Client: An arginine in one of the target's loops catches my eye, because the heavy chain of my antibody Fv gathers around it. The target is a bacterial 1,4-alpha-glucan branching enzyme, possibly just one domain of it.

Target sequence: MRMSSAETTTDHKKIKEWVEARGGTPTKVKGTGDSDEEGILRIDFGEPEDSLEPISWDAFFSVFEESRLAFLHQDKTGDGSTSRFFKFVKRDGQG

Starting design: VH: EVQLVQSGAEVKKPGASVKVSCKASGYTFTNKYIYWVRQAPGQGLEWIGEIDPNNGGTNFNEKFKSRATLTVDTSTSTAYLELSSLRSEDTAVYYCARENVEIYWGQGTLVTVSS VL: DIQMTQSPSSLSASVGDRVTITCKASQNVLYELAWFQQKPGKAPKGLIYSAKVLKSGVPSRFSGSGSGTDFTLTISSLQPEDFATYYCQQLDDYPLTFGQGTKVEIK

This is the structural model for those sequences.
């Protein structure tokens, strides 16, 4: 599949809008992000997983910036359906 | 409890196709990706591809892209792998797995390709 | 494709030993790494996700560490049921590749 519509962004508003349009919510992996440790961010689509903790967008983006992440996302699949594909990348490591 | 139950063992001749099913339960089927892995006898694990049951979108290991088809039937919460133009080196146990953070595996389906 | 290289390919150990298995990615995969245990004739079983988080129901003698390219699975006190083959898998970029496996055998 060619990902001609894929793009990378650090724009918080774009990320929030992309995620919420697909029914996603910001989360972190439970047990991460305490004290000196960076939280491990995830997006939860649909029913909650026990391993994920919902967090505010403010908390999400705080970790996102601390970890110097970027958001690679695909808007549509090859057949034109809405895609939920995304991944986090380091800002100096293009994917 | 999350469960993935796969179809039974298959014996096929070279050049044939096989279709393996993976019935999911214990969660909302369309919420999580299903991926497929195979393991030849005495060998490691090889990722084949994945499907988003919400929209049917797929991503493949290029090795299999021309011969593998992934589909879902949301009415039965079942994912399918079809592999065509079978060769003897396609003999393996084929597994489905449900993605996200915690990964759950089906029990495996032995596909034997022999003349 | 991201190559995942495990070390060692096999090891012999006694019950009670501390066992360390490493997994090296050919590029940065952040924390997108899982560890699995597989016994002969059985499907793989998840142990560790997100590099370091223990899956529910997995004994606390298992632990994971690392990020980026270098990852470690540790078994603090090997038990009889831990003799198996262990695999890492990166979940950062397609194809979602596995390490070649590490067989842990009884000494």
């Amino acid at each position: 599949m060619r990902m001609s519509s894929a793009e990378t962004t650090t724009d918080h508003k774009k990320i929030k809008e992309w995620v919420e349009a697909r029914g996603g919510t910001p989360t972190k992996v439970k047990g991460t992000g305490d004290s000196d440790e960076e939280g491990i961010l995830r997006i939860d689509f649909g029913e909650p997983e026990d391993s994920l903790e919902p967090i505010s967008w403010d908390a999400f983006f705080s970790v996102f910036e601390e970890s110097r992440l970027a958001f690679l996302h695909q808007d549509k699949t090859g057949d034109g359906s809405t895609s939920r594909f995304f991944k986090f990348v380091k800002r100096d490591g293009q994917g | 409890e999350v469960q993935l139950v796969q179809s039974g063992a298959e014996v096929k001749k070279p050049g044939a196709s096989v279709k393996v099913s993976c019935k999911a339960s214990g969660y909302t089927f369309t919420n999580k990706y299903i991926y497929w892995v195979r393991q030849a006898p005495g060998q490691g694990l090889e990722w084949i591809g994945e499907i988003d049951p919400n929209n049917g979108g797929t991503n493949f290991n290029e090795k299999f892209k021309s011969r593998a088809t992934l589909t879902v039937d949301t009415s039965t919460s079942t994912a399918y792998l079809e592999l065509s133009s079978l060769r003897s080196e396609d003999t393996a146990v084929y597994y489905c797995a449900r993605e996200n953070v915690e990964i759950y595996w089906g029990q495996g389906t032995l596909v034997t390709v022999s003349s | 494709d991201i190559q995942m290289t495990q070390s060692p390919s096999s090891l012999s150990a006694s019950v009670g030993d501390r066992v360390t298995i490493t997994c090296k990615a050919s590029q940065n995969v952040l924390y997108e790494l899982a560890w699995f245990q597989q016994k002969p004739g059985k499907a793989p079983k998840g142990l560790i996700y997100s590099a370091k988080v223990l899956k529910s129901g997995v004994p606390s003698r298992f632990s994971g560490s690392g990020s980026g390219t270098d990852f470690t699975l540790t078994i603090s006190s090997l038990q009889p049921e831990d003799f198996a083959t262990y695999y890492c898998q990166q979940l950062d970029d397609y194809p979602l590749t596995f390490g070649q496996g590490t067989k842990v055998e009884i000494k």

Consultant: That is R84, which forms a salt bridge with H:D52. H: and L: mark the antibody's heavy and light chains, target residues have no prefix, and numbering runs sequentially along each chain. All structures and binding outcomes here come from computer prediction, with no experimental measurement behind them.

Client: What does H:N31D/H:Y33E do?

Consultant: Predicted binding is improved. In CDR-H1, H:D31 still rests against G46 and adds a hydrogen bond to the E47 backbone, despite lying near that residue's negative charge. H:Y33 only grazes R84 and F85, and its replacement has no stable contact. The new bond may help, though either mutation could be responsible. This becomes the working design.

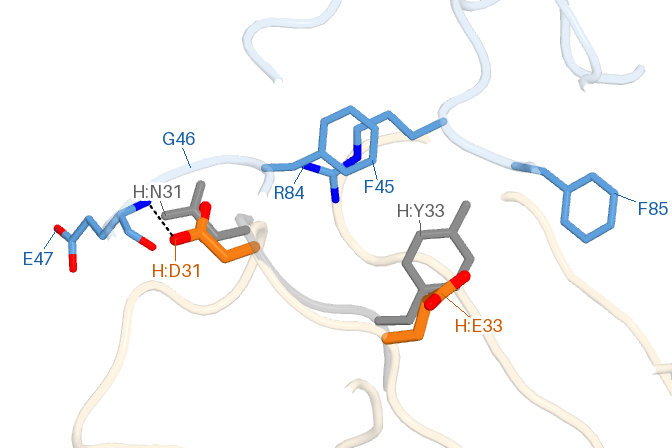
H:N31D/H:Y33E near G46, E47, R84 and F85, with old side chains gray, new ones orange and target residues blue. Only one of the repeated predictions is pictured each time, with dashes for its possible hydrogen bonds; the discussion ignores those that don't recur across predictions.

Client: And H:D31S/L:Y94F?

Consultant: Predicted binding is essentially unchanged. Serine gives up the E47 backbone bond but also removes the like-charge pairing, so the effects may cancel. In CDR-L3, phenylalanine keeps the tyrosine's packing on F85 and loses R2. The working design stays.

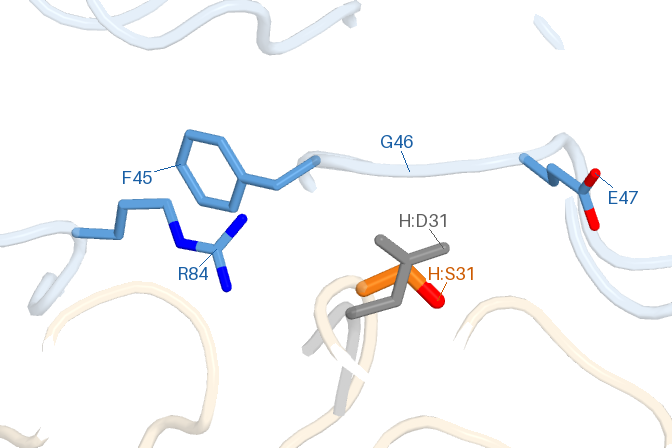
H:D31S beside G46, E47 and R84.

Client: How about H:D31N/H:N54Q?

Consultant: Predicted affinity holds about level. Asparagine at H:31 retains only the G46 contact. In CDR-H2, the longer H:Q54 adds a hydrogen bond to its packing on R84. One bond may offset the other, and neither mutation is kept.

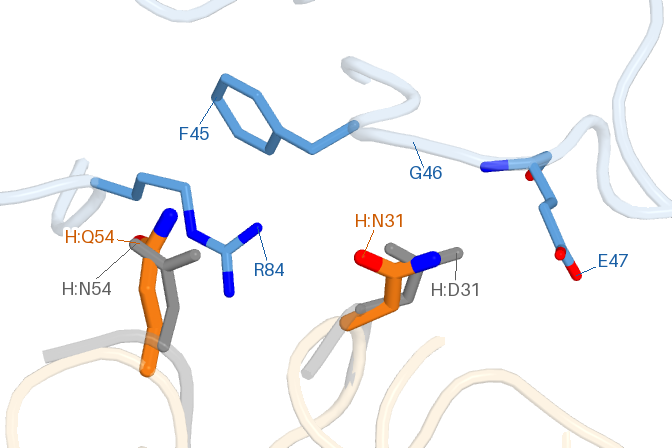
H:D31N/H:N54Q with G46, E47 and R84.

Client: What happens with H:D52F/L:Y31P?

Consultant: The pair is expected to hurt. Phenylalanine cannot replace the H:D52 salt bridge to R84, and proline removes the CDR-L1 ring lying against I40. Either loss could matter, but the complex is modelled too uncertainly to show new contacts.

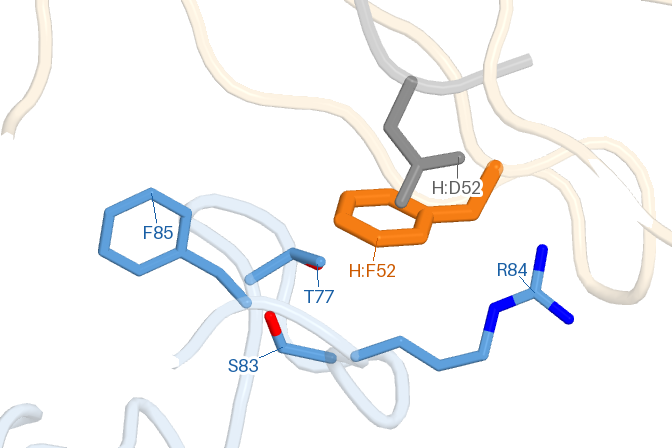
H:D52F near S83, R84 and F85.

Client: Next is L:L30F/L:D93Y.

Consultant: Predicted affinity falls sharply. In the working design, L:L30 sits against the strand residues F88 and K90, while L:D93 pairs with K87. The variant enlarges the first and removes the second's charge. No reliable binding geometry emerges, so the cause stays open.

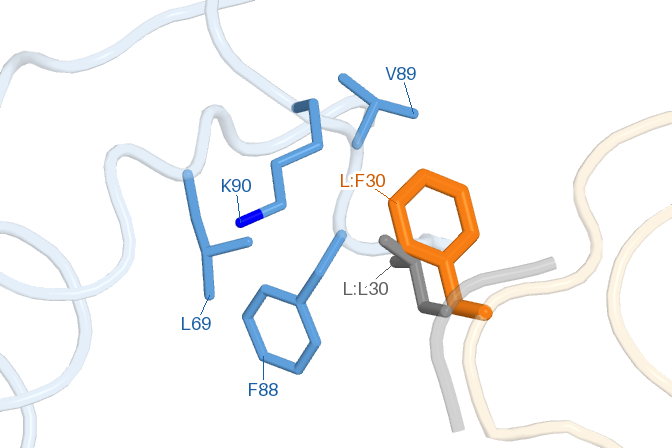
L:L30F beside L69, F88 and K90.

Client: What about L:L30D/L:Y31L/L:Y94L?

Consultant: Predicted binding is greatly reduced. A charge replaces the leucine against F88 and K90, and leucines replace the rings on I40 and on R2 and F85. Lost nonpolar surface is a plausible cause, though the variant's placement is too doubtful to confirm it.

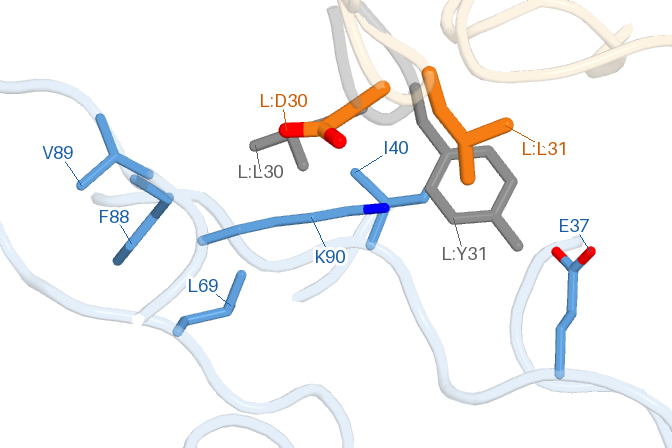
L:L30D/L:Y31L near I40, F88 and K90.

Client: And H:T30F/L:L30G/L:Y31N?

Consultant: That is predicted to diminish binding severely, again without a trustworthy structure. H:T30 bonds to R84 through its backbone, which phenylalanine could in principle preserve. Glycine and asparagine strip away much of what meets F88, K90 and I40, so I suspect the light-chain mutations. The working design stands.

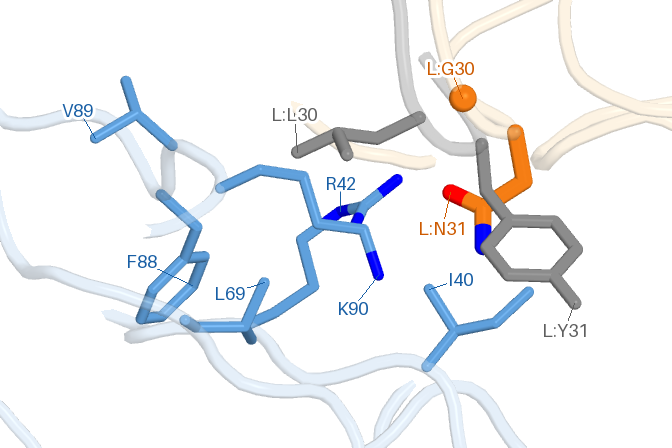
L:L30G/L:Y31N with I40, F88 and K90.

Client: What comes of H:N54Q/L:D92Q?

Consultant: Predicted affinity rises sharply. H:Q54 again hydrogen-bonds to R84. In CDR-L3, position L:92 trades a salt bridge and backbone bond with K87 for a hydrogen bond to the F88 backbone. Elsewhere, H:N59 meets M1, H:D31 no longer crowds the charge of E47, and H:N100 loses its bond to E49.

Client: Which mutation matters more?

Consultant: Probably L:D92Q, since H:N54Q made little difference alongside H:D31N, but neither appears alone. A neutral amide may suit the strand's backbone better than an acid does. Both enter the working design.

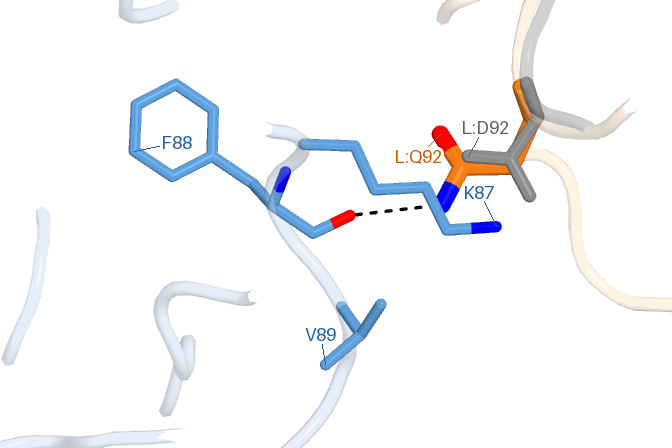
L:D92Q beside K87, F88 and V89.

Client: How does H:E102Y/L:L30F fare?

Consultant: It is expected to hurt badly. In CDR-H3, tyrosine touches S51 just as glutamate does. L:F30 extends beyond K90 to L69 and V89, yet L:Y49 loses V29 and S51, and H:N59 loses M1. The larger rings may shift the fit at their neighbours' expense.

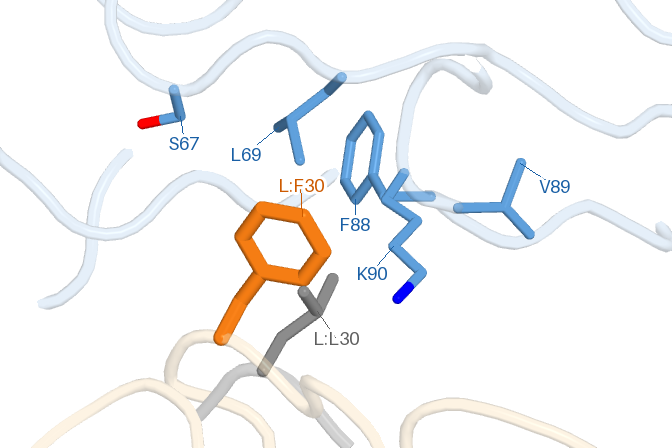
L:L30F near L69, V89 and K90.

Client: Then H:E99W/L:V53I/L:L96Y?

Consultant: This variant is predicted to boost binding. In CDR-L2, the slightly larger L:I53 reaches T32, which valine only brushes. L:Y96 packs against K87 and hydrogen-bonds to it, where leucine has no lasting contact. Position H:99 has none before or after.

Client: Does anything else move?

Consultant: H:E33, H:E50 and H:D52 now pack against F85, while the H:Q54 bond to R84 and the contacts with M1 from H:N59 and V29 from L:Y49 drop out. Tyrosine plausibly suits lysine, offering a ring for its carbon chain and a hydroxyl for its amine, but the credit cannot be divided. All three mutations join the working design.

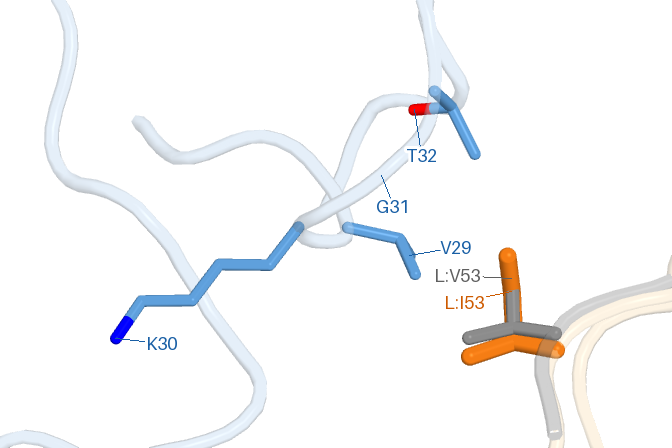
L:V53I beside V29, K30 and T32.

Client: What of H:E102D/L:L30F/L:Y49P?

Consultant: Predicted binding is strongly reduced. H:D102 gains hydrogen bonds along E49, D50 and S51, but remains near the like charge of E49, and H:R98 loses its salt bridge there. Proline at framework position L:49 gives up S51, while L:F30 keeps K90. The added bonds apparently cannot make up for the losses.

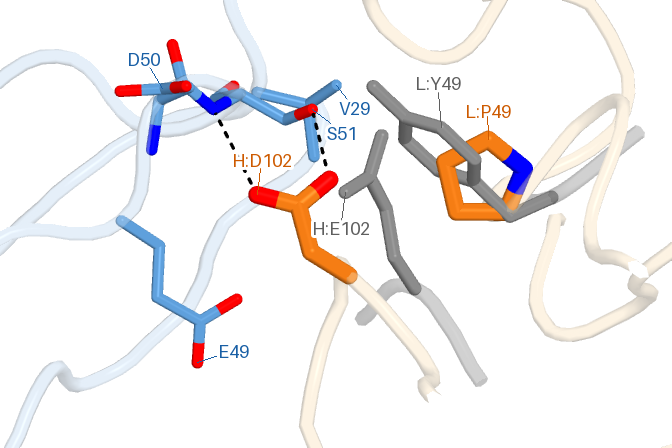
H:E102D/L:Y49P near V29, E49, D50 and S51.

Client: And H:N100T/L:L30F?

Consultant: Predicted affinity falls. In the working design H:N100 both bonds to and packs against E49, and the shorter threonine keeps only the bond. L:F30 adds L69 to its K90 contact. Every variant so far with that phenylalanine has lost ground, so it may fit poorly, though it always has company.

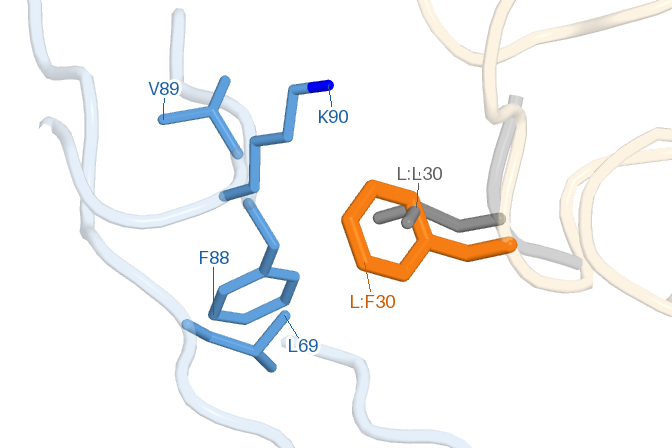
L:L30F with L69, F88 and K90.

Client: What about H:D31R/L:Y49H?

Consultant: Expect it to hurt considerably. Arginine might seem a natural partner for E47, but it forms no salt bridge and loses the backbone bond, keeping only G46. The smaller L:H49 merely skims V29 and S51. New V29 contacts from L:S50 and L:I53 do not seem to compensate.

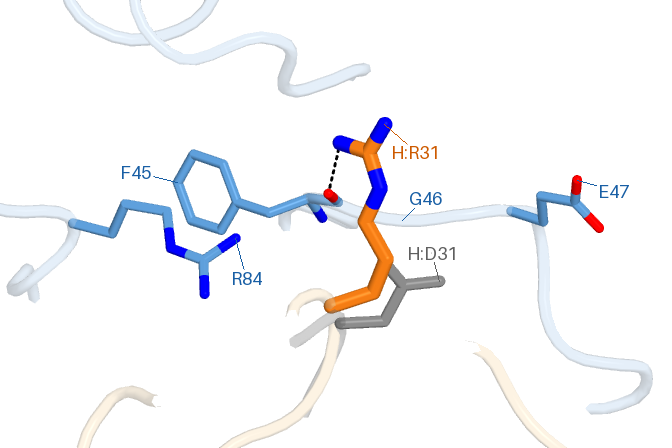
H:D31R beside F45, G46 and E47.

Client: How about H:D31N/H:E102L/L:Y96W?

Consultant: Predicted binding drops steeply. H:N31 hardly reaches the G46 loop, and H:L102 keeps S51 while removing the like charge near E49. Tryptophan lacks tyrosine's hydroxyl and loses K87, which pairs with L:D93 instead. H:E33, H:E50 and H:D52 also leave F85. Since H:D31N was tolerated in an earlier variant, the other two look more suspect.

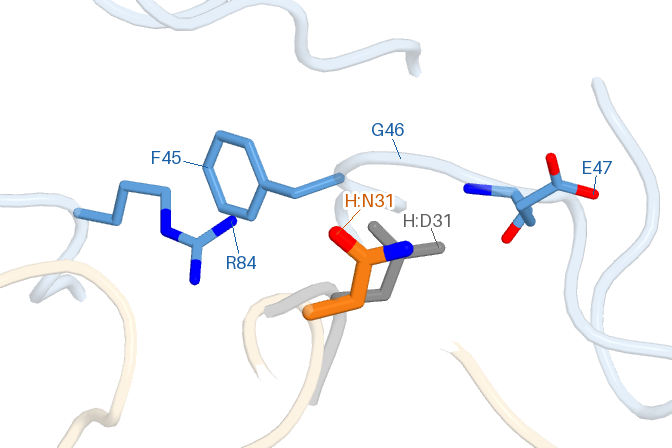
H:D31N near G46, E47 and R84.

Client: What does H:Q54D/L:P95Y give?

Consultant: Predicted binding is reduced. H:D54 adds a salt bridge to R84, and L:Y95 packs against and bonds to R2, which proline scarcely meets. These contacts do not explain the result. Proline may be needed to shape CDR-L3, but that is conjecture.

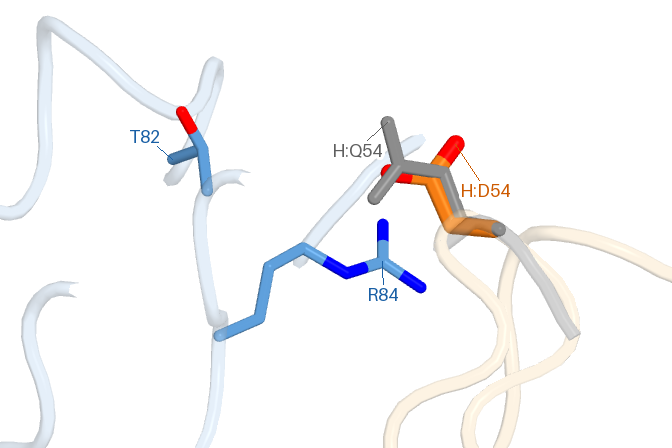
H:Q54D beside T82 and R84.

Client: And L:L30A/L:Y49N?

Consultant: This is predicted to diminish binding. Both smaller side chains lose their partners, K90 and S51 respectively, and H:K32 loses its salt bridge to E49. The heavy chain picks up hydrogen bonds to E47, E49 and R84, but these apparently fall short of replacing what is lost.

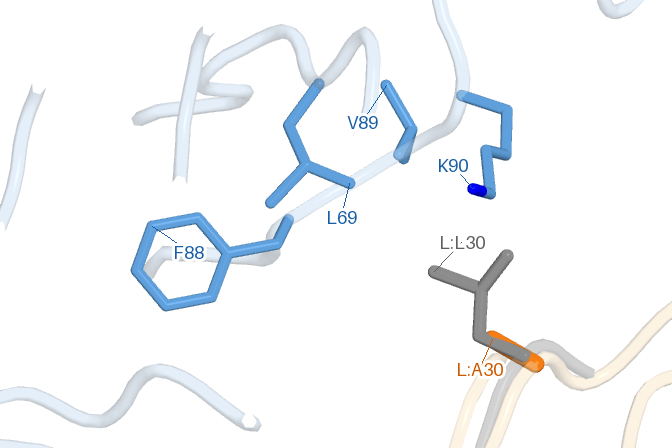
L:L30A near L69, F88 and K90.

Client: What happens with L:E32D/L:L91K?

Consultant: Predicted affinity falls a long way. In CDR-L1, L:D32 preserves the salt bridge to R42, and lysine at L:91 only grazes K87, as leucine does. However, H:E33, H:E50 and H:D52 lose F85. The shorter acid or the added positive charge may displace the antibody.

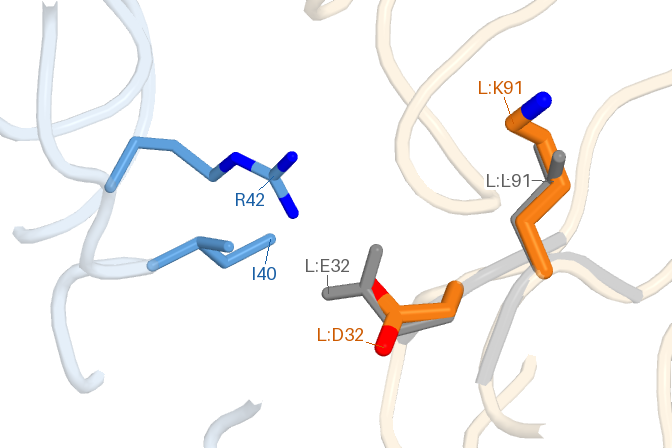
L:E32D/L:L91K with I40 and R42.

Client: How does H:T58S/L:Y31M/L:D93F do?

Consultant: It is expected to hurt. Position H:58 stays at the margin of F85, methionine takes over the tyrosine's packing on I40, and L:F93 loses the aspartate's contact with M1. Methionine may be a poorer match than a flat ring, but the contacts give no clear answer. The working design is retained.

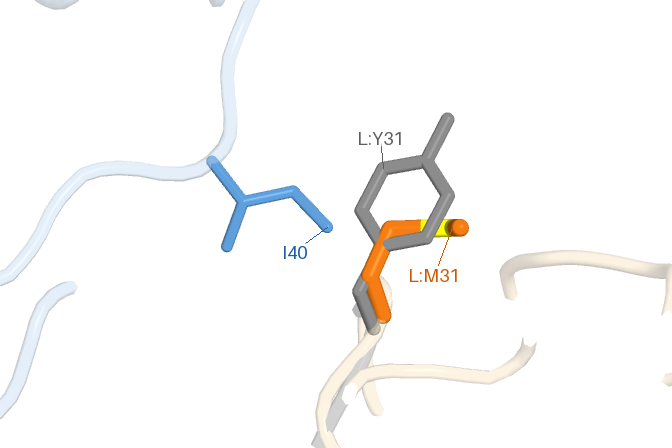
L:Y31M beside I40.

Client: Which design comes out best overall?

Consultant: The one carrying H:N31D/H:Y33E/H:N54Q/H:E99W/L:V53I/L:D92Q/L:L96Y. Its predicted binding is far better than the starting design's, and its interface is modelled with confidence.

Final design: VH: EVQLVQSGAEVKKPGASVKVSCKASGYTFTDKEIYWVRQAPGQGLEWIGEIDPQNGGTNFNEKFKSRATLTVDTSTSTAYLELSSLRSEDTAVYYCARWNVEIYWGQGTLVTVSS VL: DIQMTQSPSSLSASVGDRVTITCKASQNVLYELAWFQQKPGKAPKGLIYSAKILKSGVPSRFSGSGSGTDFTLTISSLQPEDFATYYCQQLQDYPYTFGQGTKVEIK

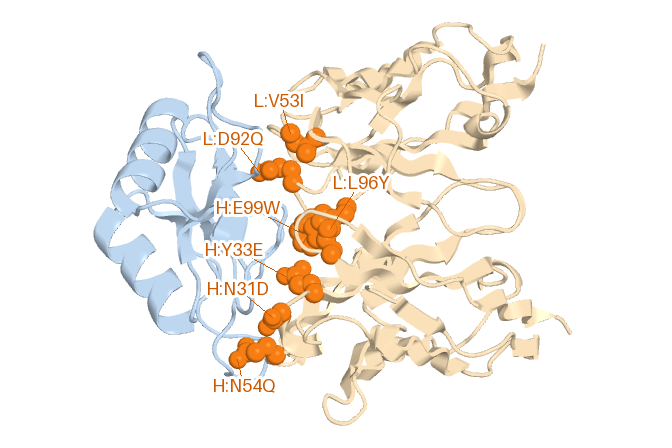
The whole final complex, with the target pale blue, the binder pale orange and side chains that differ from the start as orange spheres.

Client: So what does this target want from a binder?

Consultant: The predictions favor opposite charges at its charged residues: acids at H:52 for R84 and L:32 for R42, and basic side chains at H:32 and H:98 for E49 and L:52 for E37. Around F85, they favor close packing from H:33, H:50 and H:52. Along the K87 strand, the preferred set is glutamine at L:92 for the F88 backbone, tyrosine at L:96 for K87 and leucine at L:30 for K90. Tyrosines at L:31 and L:49 cover I40 and S51, and isoleucine at L:53 reaches T32. H:31 seems more forgiving, with aspartate bonding to the E47 backbone.

Client: And what should I avoid?

Consultant: The predictions disfavor every variant that replaces L:L30, L:Y31, L:Y49 or H:E102, although each carries other mutations too. They also argue against disturbing the packing around F85, and against assuming that an extra hydrogen bond or salt bridge helps. Here the predictions favor new contacts that leave the main packing and the charge pairs at R84, R42 and E49 in place.